# Substitutions in a nanobody against an Acinetobacter C39 peptidase domain

The nanobody covered a surface of mixed character on its target, a cysteine peptidase family C39 domain-containing protein from Acinetobacter. Loops from the two ends of the target chain lay beside helical segments, presenting hydrophobic side chains, exposed backbone and acidic groups. All structures and binding effects described here were computed, and however plausible, none was measured.

Target sequence: MSIKVKRIIQEDSTGCGLACVAMITNLTYSEVKKEAIKRSIIKPSKSFYTTSNNLIRLLSILDVQAKKGRAVKKWESIKSLSIVAINFREKSNTWHWVVYVPDTNIGYVLDPNKKIKTEKRVDLSRMALRSYIPIVV

Starting nanobody: EVKLVESGGGLVQPGGSLRLSCAASGSTGRVIVMGWYRQTPGKQRDLVADISIFGRIDYGDSVKGRFTISRDNTKNTVYLQMNSLKPEDTAVYYCYGKFAILGDYWGQGTQVTVSS

Folding the sequences together gives this model.
Amino acid sequence: MSIKVKRIIQEDSTGCGLACVAMITNLTYSEVKKEAIKRSIIKPSKSFYTTSNNLIRLLSILDVQAKKGRAVKKWESIKSLSIVAINFREKSNTWHWVVYVPDTNIGYVLDPNKKIKTEKRVDLSRMALRSYIPIVV
Amino acid sequence: EVKLVESGGGLVQPGGSLRLSCAASGSTGRVIVMGWYRQTPGKQRDLVADISIFGRIDYGDSVKGRFTISRDNTKNTVYLQMNSLKPEDTAVYYCYGKFAILGDYWGQGTQVTVSS
Repeated sequence: MSIKVKRIIQEDSTGCGLACVAMITNLTYSEVKKEAIKRSIIKPSKSFYTTSNNLIRLLSILDVQAKKGRAVKKWESIKSLSIVAINFREKSNTWHWVVYVPDTNIGYVLDPNKKIKTEKRVDLSRMALRSYIPIVV
Repeated sequence: EVKLVESGGGLVQPGGSLRLSCAASGSTGRVIVMGWYRQTPGKQRDLVADISIFGRIDYGDSVKGRFTISRDNTKNTVYLQMNSLKPEDTAVYYCYGKFAILGDYWGQGTQVTVSS
């Protein structure tokens, strides 16, 4: 099986979840955002934060099955292509969404933040795990 | 993993018609776009027609009104009906597929030659 997911940069400061869905579905960020608004998953506003349930619903609408979000402490526990919540901040109740691509040697992260210069991040210990949404491939 | 197989090319006289088909085989995640590009020697591949998951159909300007793309979702197959063919339609026609999770794929190409 050959996963060929490409990194897509979020076009809104709060759009990391939408960008992760775009990566998984091989759609543009704009196409995913437009569909999410059309289907009332997010509102047409300046803030496009997404919950785990928002992402699962959006993927389902785009005919990609995902499993329920699960807490996780170790990257090696993530065995499948996944959307992963990292760097949870309790005070603001915010986190960052990234795509994790597992591999037999070293898995990598596709980070939608434009400030990250690395296309495929392998500095996994620098990203504080919170939870993940397994993608059914 | 995904294989795109074109058929239906060949030699036809000006004003004639051809029907191309392209079947996606193997493990094919969700099909986002399927379509056709064409290429003459020394030039880039140009869009001929594509059809997307959202039902949008796009045609290259030079083929509008003459070519029709359609899709059979049950077979992951796309068809290109080419009518009123002209010598300038002579090219290698490549099937193109964009798939969720699995990325983008090209077929091997099928020659279409329009000559009297």

Numbering runs sequentially along each chain, without an antibody scheme. Initially, the binder's CDR1 loop met target Leu27 and Asp63, while CDR2 lay against Leu27, Glu35 and Leu62. CDR3 hydrogen-bonded to target Lys4, Ile24 and Asn26 and packed against Ile3, Thr25, Leu81 and Val137. A script chose the substitutions, and each mutant was made from, and compared with, the best design so far.

## 1. I53V+F99L

The thing to know about I53V+F99L is that it was predicted to weaken binding greatly. Binder Ile53 in CDR2 had only grazed target Leu62, and Phe99 in CDR3 had hydrogen-bonded to target Asn26 through its backbone. The mutant could not be placed reliably on the target, so neither substitution could be singled out. The starting design stayed.

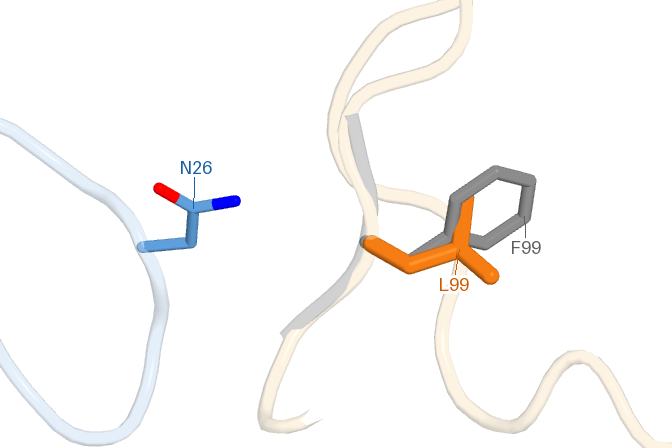
F99L near target Asn26, with the old side chain gray, the new one orange and target residues blue. These views use one predicted model apiece and draw its polar contacts as dashes; the discussion ignores those that don't recur across predictions.

## 2. K98R+D104E

Taken as a whole, the K98R+D104E mutant was expected to bind less tightly than the starting design. Both CDR3 residues had hydrogen-bonded to target Asn26. Arg98 bonded to its backbone, but the longer Glu104 scarcely reached it, and binder Leu102 picked up contact with target Met1. Both charges were conserved, suggesting that side-chain length and shape mattered here. The pair was dropped.

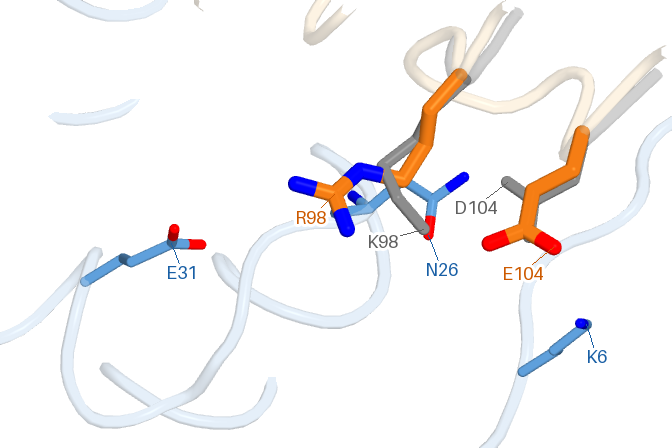
K98R+D104E with target Lys6, Asn26 and Glu31.

## 3. F99N

F99N registered a large fall in predicted affinity and was discarded. No dependable pose emerged. The backbone hydrogen bond from binder Phe99 to target Asn26 cannot explain this, since asparagine has the same backbone. The aromatic ring may instead have supported the shape of CDR3.

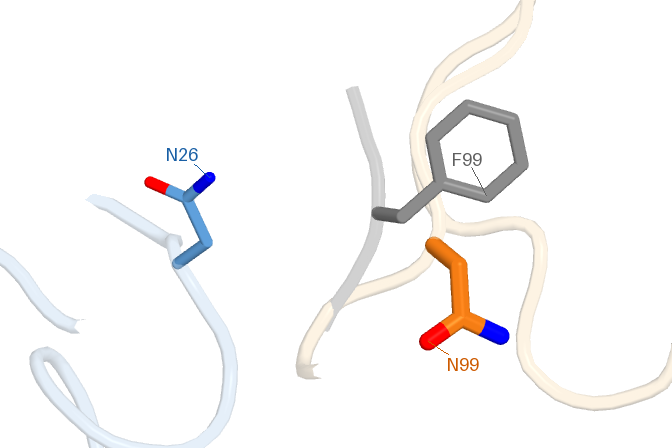
F99N beside target Asn26.

## 4. R30K+L102I

Predicted affinity after R30K+L102I improved. In CDR1, Lys30 preserved the packing and salt bridge that arginine had made with target Asp63. In CDR3, Leu102 had merely brushed target Ser2 and Lys4, whereas Ile102 packed against the hydrophobic Met1. Binder Glu1 also gained a salt bridge to target Lys4. Either substitution could have been responsible, and both were carried forward.

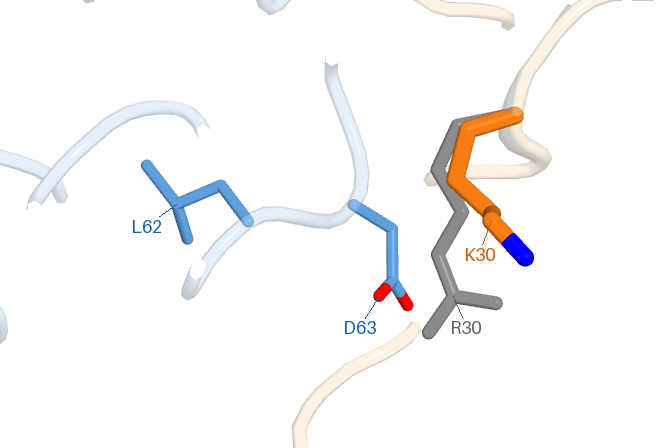
R30K with target Leu62 and Asp63.

## 5. S27F+I101L

The main point about S27F+I101L is that it weakened the modelled interaction. In CDR1, Phe27 packed on target Met1, which serine had hardly touched. Binder Leu101 kept the backbone bonds to target Lys4 and Ile24 but exchanged Leu81 and Val137 for Val64, perhaps because its different branching fitted that hydrophobic patch less well. Binder Gly103 gained a backbone bond to target Asn26, while binder Glu1 and Lys30 lost their salt bridges. Neither substitution was kept.

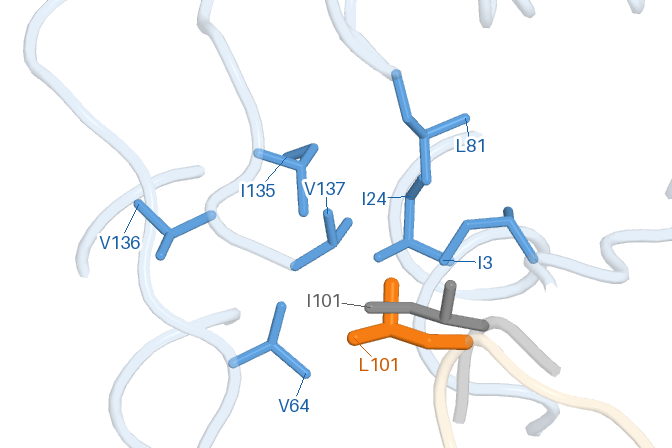
I101L among target Ile3, Ile24, Val64, Leu81 and Val137.

## 6. S27E+F99I

The S27E+F99I mutant was expected to bind far less tightly than the best design so far, and was set aside. It put a charge near target Met1 and removed the ring from binder position 99, beside target Asn26. With no trustworthy pose, the effects could not be separated, although the result fitted a need for Phe99.

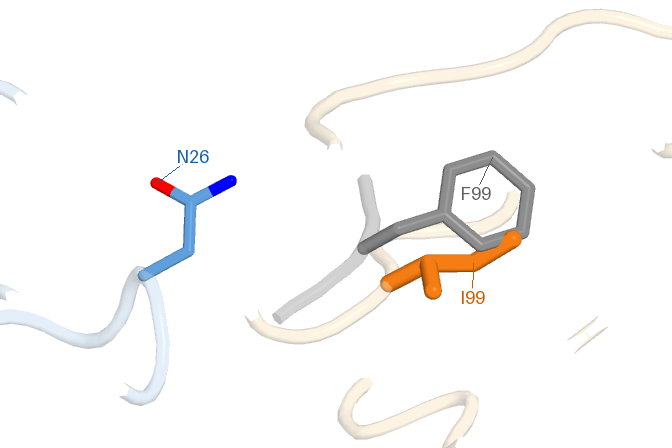
F99I next to target Asn26.

## 7. K98R+I102L

For K98R+I102L, predicted affinity went down. Binder Arg98 bonded to the backbone of target Asn26 but lost lysine's packing against that residue. Leu102 still lay against target Met1, and binder Asp104 gained a salt bridge to target Lys6. Arginine at 98 had again accompanied a decline, though again with a second substitution. Lys98 and Ile102 stayed.

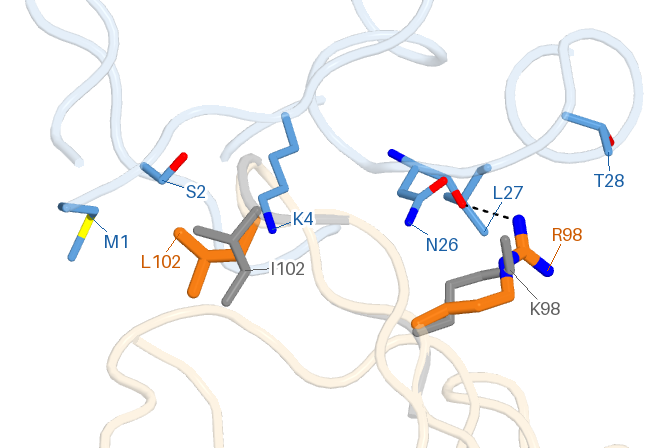
K98R+I102L with target Met1, Lys4 and Asn26.

## 8. I32K

Affinity after I32K was predicted to rise. In CDR1, Ile32 had packed on target Leu27. Lysine retained that contact, added target Thr25 and hydrogen-bonded to the backbone of target Leu62, while binder Glu1 lost its salt bridge to target Lys4. Lysine probably suited the site because its hydrocarbon stem could pack while its amino group reached a backbone carbonyl. This became the best design so far.

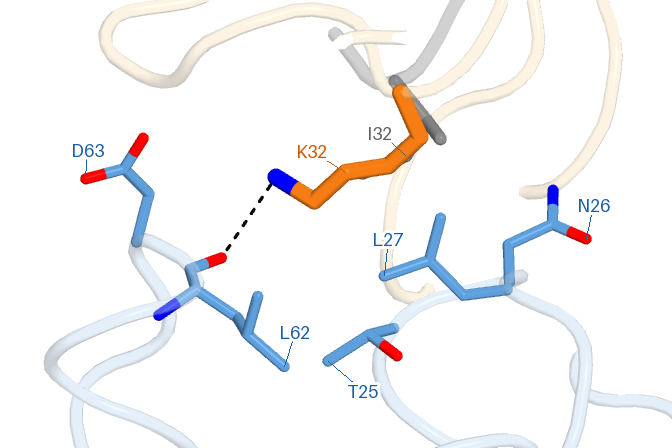
I32K with target Thr25, Leu27 and Leu62.

## 9. K32L+F99Q

What matters about K32L+F99Q is that it sharply weakened the predicted interaction. Binder Leu32 still packed on target Thr25 and Leu27 but had no polar tip for the Leu62 backbone. Gln99 kept its backbone bond to target Asn26, yet neighbouring binder Lys98 lost its own hydrogen bond there. Both substitutions may have contributed, and neither was retained.

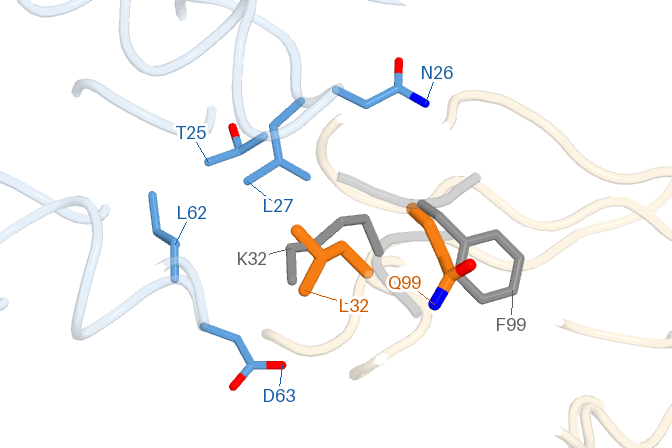
K32L+F99Q with target Thr25, Asn26, Leu27 and Leu62.

## 10. A100Y

On its own, A100Y was expected to make binding far weaker. Binder Ala100 had packed against target Thr25, between two CDR3 residues whose backbones bonded to the target. The mutant gave no credible pose, plausibly because so close an approach left no room for a tyrosine ring. Alanine remained.

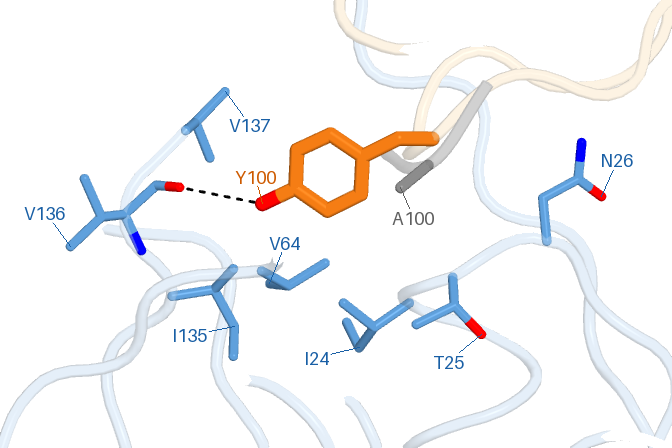
A100Y near target Ile24, Thr25 and Val64.

## 11. F54Y

For F54Y, predicted affinity was about flat. In CDR2, Tyr54 kept phenylalanine's packing on target Leu27 and Leu62 but lost Glu35, and binder Lys32 lost contact with target Thr25. The added hydroxyl appeared tolerated without offering an advantage, so Phe54 stayed.

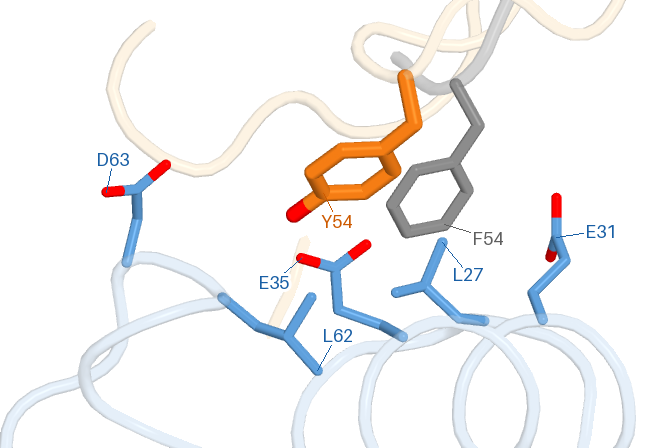
F54Y with target Leu27, Glu35 and Leu62.

## 12. F99L+I101V

Modelled affinity after F99L+I101V was reduced. Both CDR3 residues kept their backbone bonds, and Val101 packed on target Ile3 as well as Leu81 and Val137. Elsewhere, binder Lys32 formed a salt bridge with target Asp63, Ser52 bonded to target Glu31, and Arg56 met target Thr28. However, Lys32 left target Thr25, and binder Lys98 and Asp104 both lost their hydrogen bonds to target Asn26. Those losses may have outweighed the gains, and the pair was dropped.

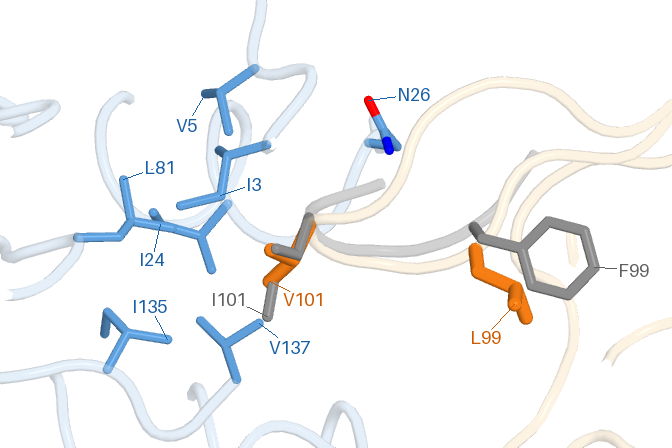
F99L+I101V with target Ile3, Ile24, Asn26, Leu81 and Val137.

## 13. K32D+G103W

The essential result for K32D+G103W was a much weaker predicted interaction, so neither substitution was kept. No reliable pose was found. Aspartate at binder position 32 could not donate lysine's hydrogen bond to target Leu62 and might have been repelled by target Asp63. Tryptophan also added great bulk in CDR3, where Gly103 had skimmed target Lys4 and Asn26. Either could have disrupted the fit.

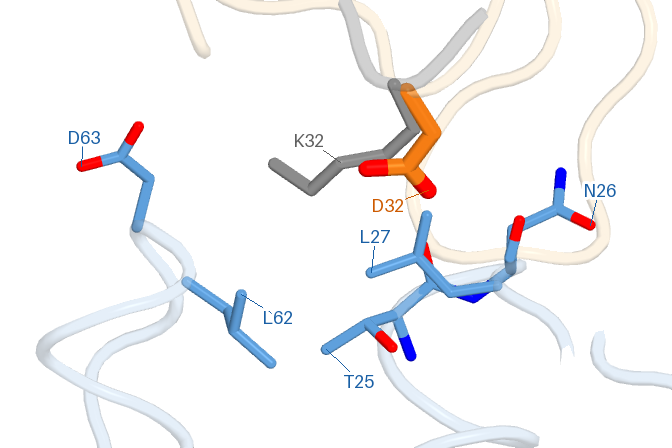
K32D near target Leu27, Leu62 and Asp63, with the mutant laid onto the earlier design's pose.

## 14. F54W+K98T

Taken together, F54W+K98T gave a mutant expected to bind much less tightly. Binder Trp54 packed on target Leu27 and Leu62 but not Glu35, and binder Lys32 lost target Thr25. Short Thr98 gave up lysine's hydrogen bond and packing at target Asn26. Since F54Y had caused similar contact losses at little cost, Thr98 was the likelier culprit, though tryptophan's bulk could not be excluded. Both were discarded.

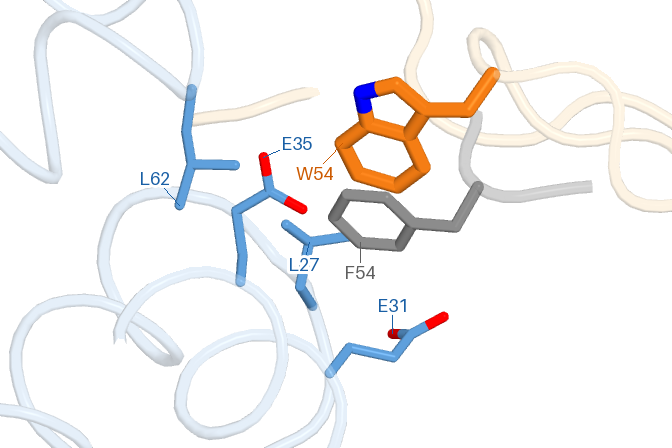
F54W with target Leu27, Glu31, Glu35 and Leu62.

## 15. F54L+R56K

With F54L+R56K, predicted affinity went up. Binder Leu54 left target Leu27, kept Glu35 and Leu62, and added Glu31. Lys56 packed on Glu31, which arginine had only grazed, and binder Ser52 gained a hydrogen bond to it, while Lys32 lost target Thr25. The smaller side chains may have let CDR2 settle against this acidic helix. Their separate contributions were unknown, and both were carried forward.

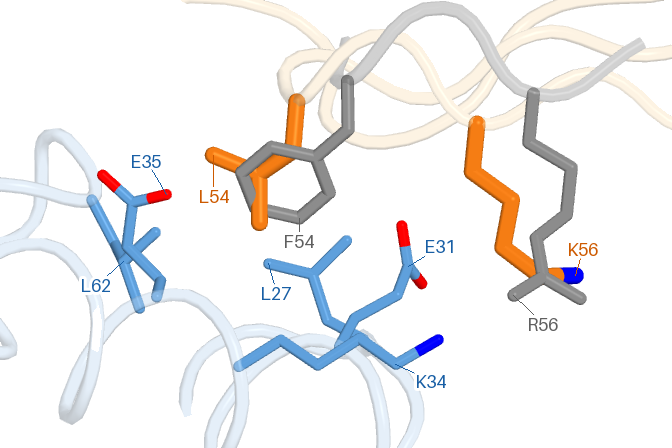
F54L+R56K with target Leu27, Glu31, Glu35 and Leu62.

## 16. L54R+D104Q

Computed affinity after L54R+D104Q was greatly reduced. Despite the nearby acids, binder Arg54 made only glancing contact with target Glu35 and Leu62. Neutral Gln104 lost the salt bridge to target Lys6 and the hydrogen bond to Asn26 that Asp104 made in the best design so far. Binder Ser52 and Lys56 left target Glu31, and Lys30 lost a backbone bond to target Asp63, although Gly103 gained one to target Asn26. The damage was too widespread to assign, and the pair was dropped.

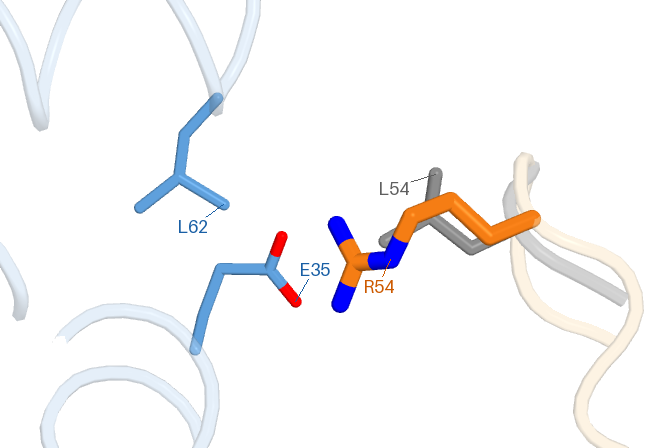
L54R with target Glu35 and Leu62, with the old binder laid onto the new pose.

## 17. K98L+I101D

The thing to know about K98L+I101D is that it too was predicted to weaken binding greatly. The mutant had no dependable pose and was not kept. Binder Leu98 lacked a side-chain donor for target Asn26, while Asp101 put a charge where isoleucine had met target Leu81 and Val137. Shielding a carboxylate from water is costly, but either substitution could have explained the result.

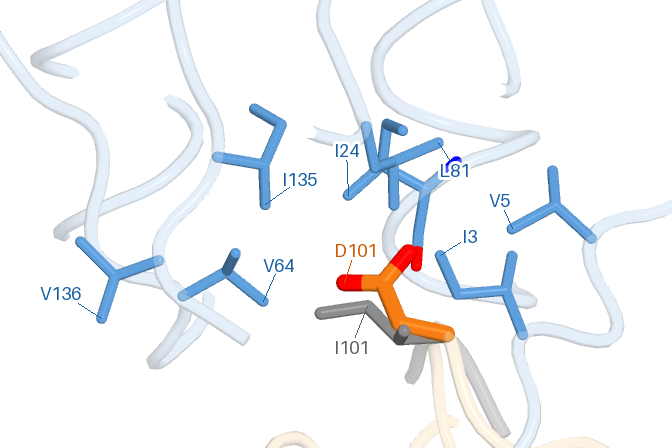
I101D among target Ile3, Ile24 and Leu81, with the mutant laid onto the earlier design's pose.

## What the predictions favor on this target

The best design overall came from mutant 15 and carried R30K+I32K+F54L+R56K+L102I. It was predicted to bind far better than the start, with a confidently modelled interface.

Final nanobody: EVKLVESGGGLVQPGGSLRLSCAASGSTGKVKVMGWYRQTPGKQRDLVADISILGKIDYGDSVKGRFTISRDNTKNTVYLQMNSLKPEDTAVYYCYGKFAIIGDYWGQGTQVTVSS

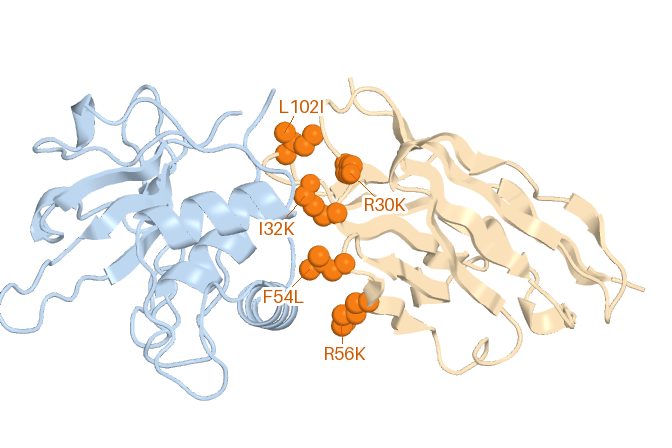
The final complex, with the target pale blue, the binder pale orange and side chains that differ from the start shown as orange spheres.

The predictions favored conserving the core of CDR3. Binder Lys98, Asp104 and the Phe99 backbone hydrogen-bonded to target Asn26, with Asp104 also pairing with target Lys6. Small Ala100 lay against target Thr25. Ile101 combined backbone bonds to target Lys4 and Ile24 with hydrophobic packing on Leu81 and Val137, and Ile102 covered target Met1.

In CDR1 and CDR2, they favored lysines at binder position 30, by target Asp63, at 32, on Leu27, and at 56, on Glu31 alongside Ser52. Only Lys32's benefit was isolated, and its bond to target Leu62 was absent from the final model. Binder position 54 suited a moderately sized hydrophobic side chain against target Glu31, Glu35 and Leu62.

The clearest things to avoid were asparagine in place of Phe99 and tyrosine in place of Ala100. On the less direct evidence of paired substitutions, the predictions also disfavored other replacements of Phe99, changes to Lys98, Ile101 or Asp104, aspartate at 32 and arginine at 54.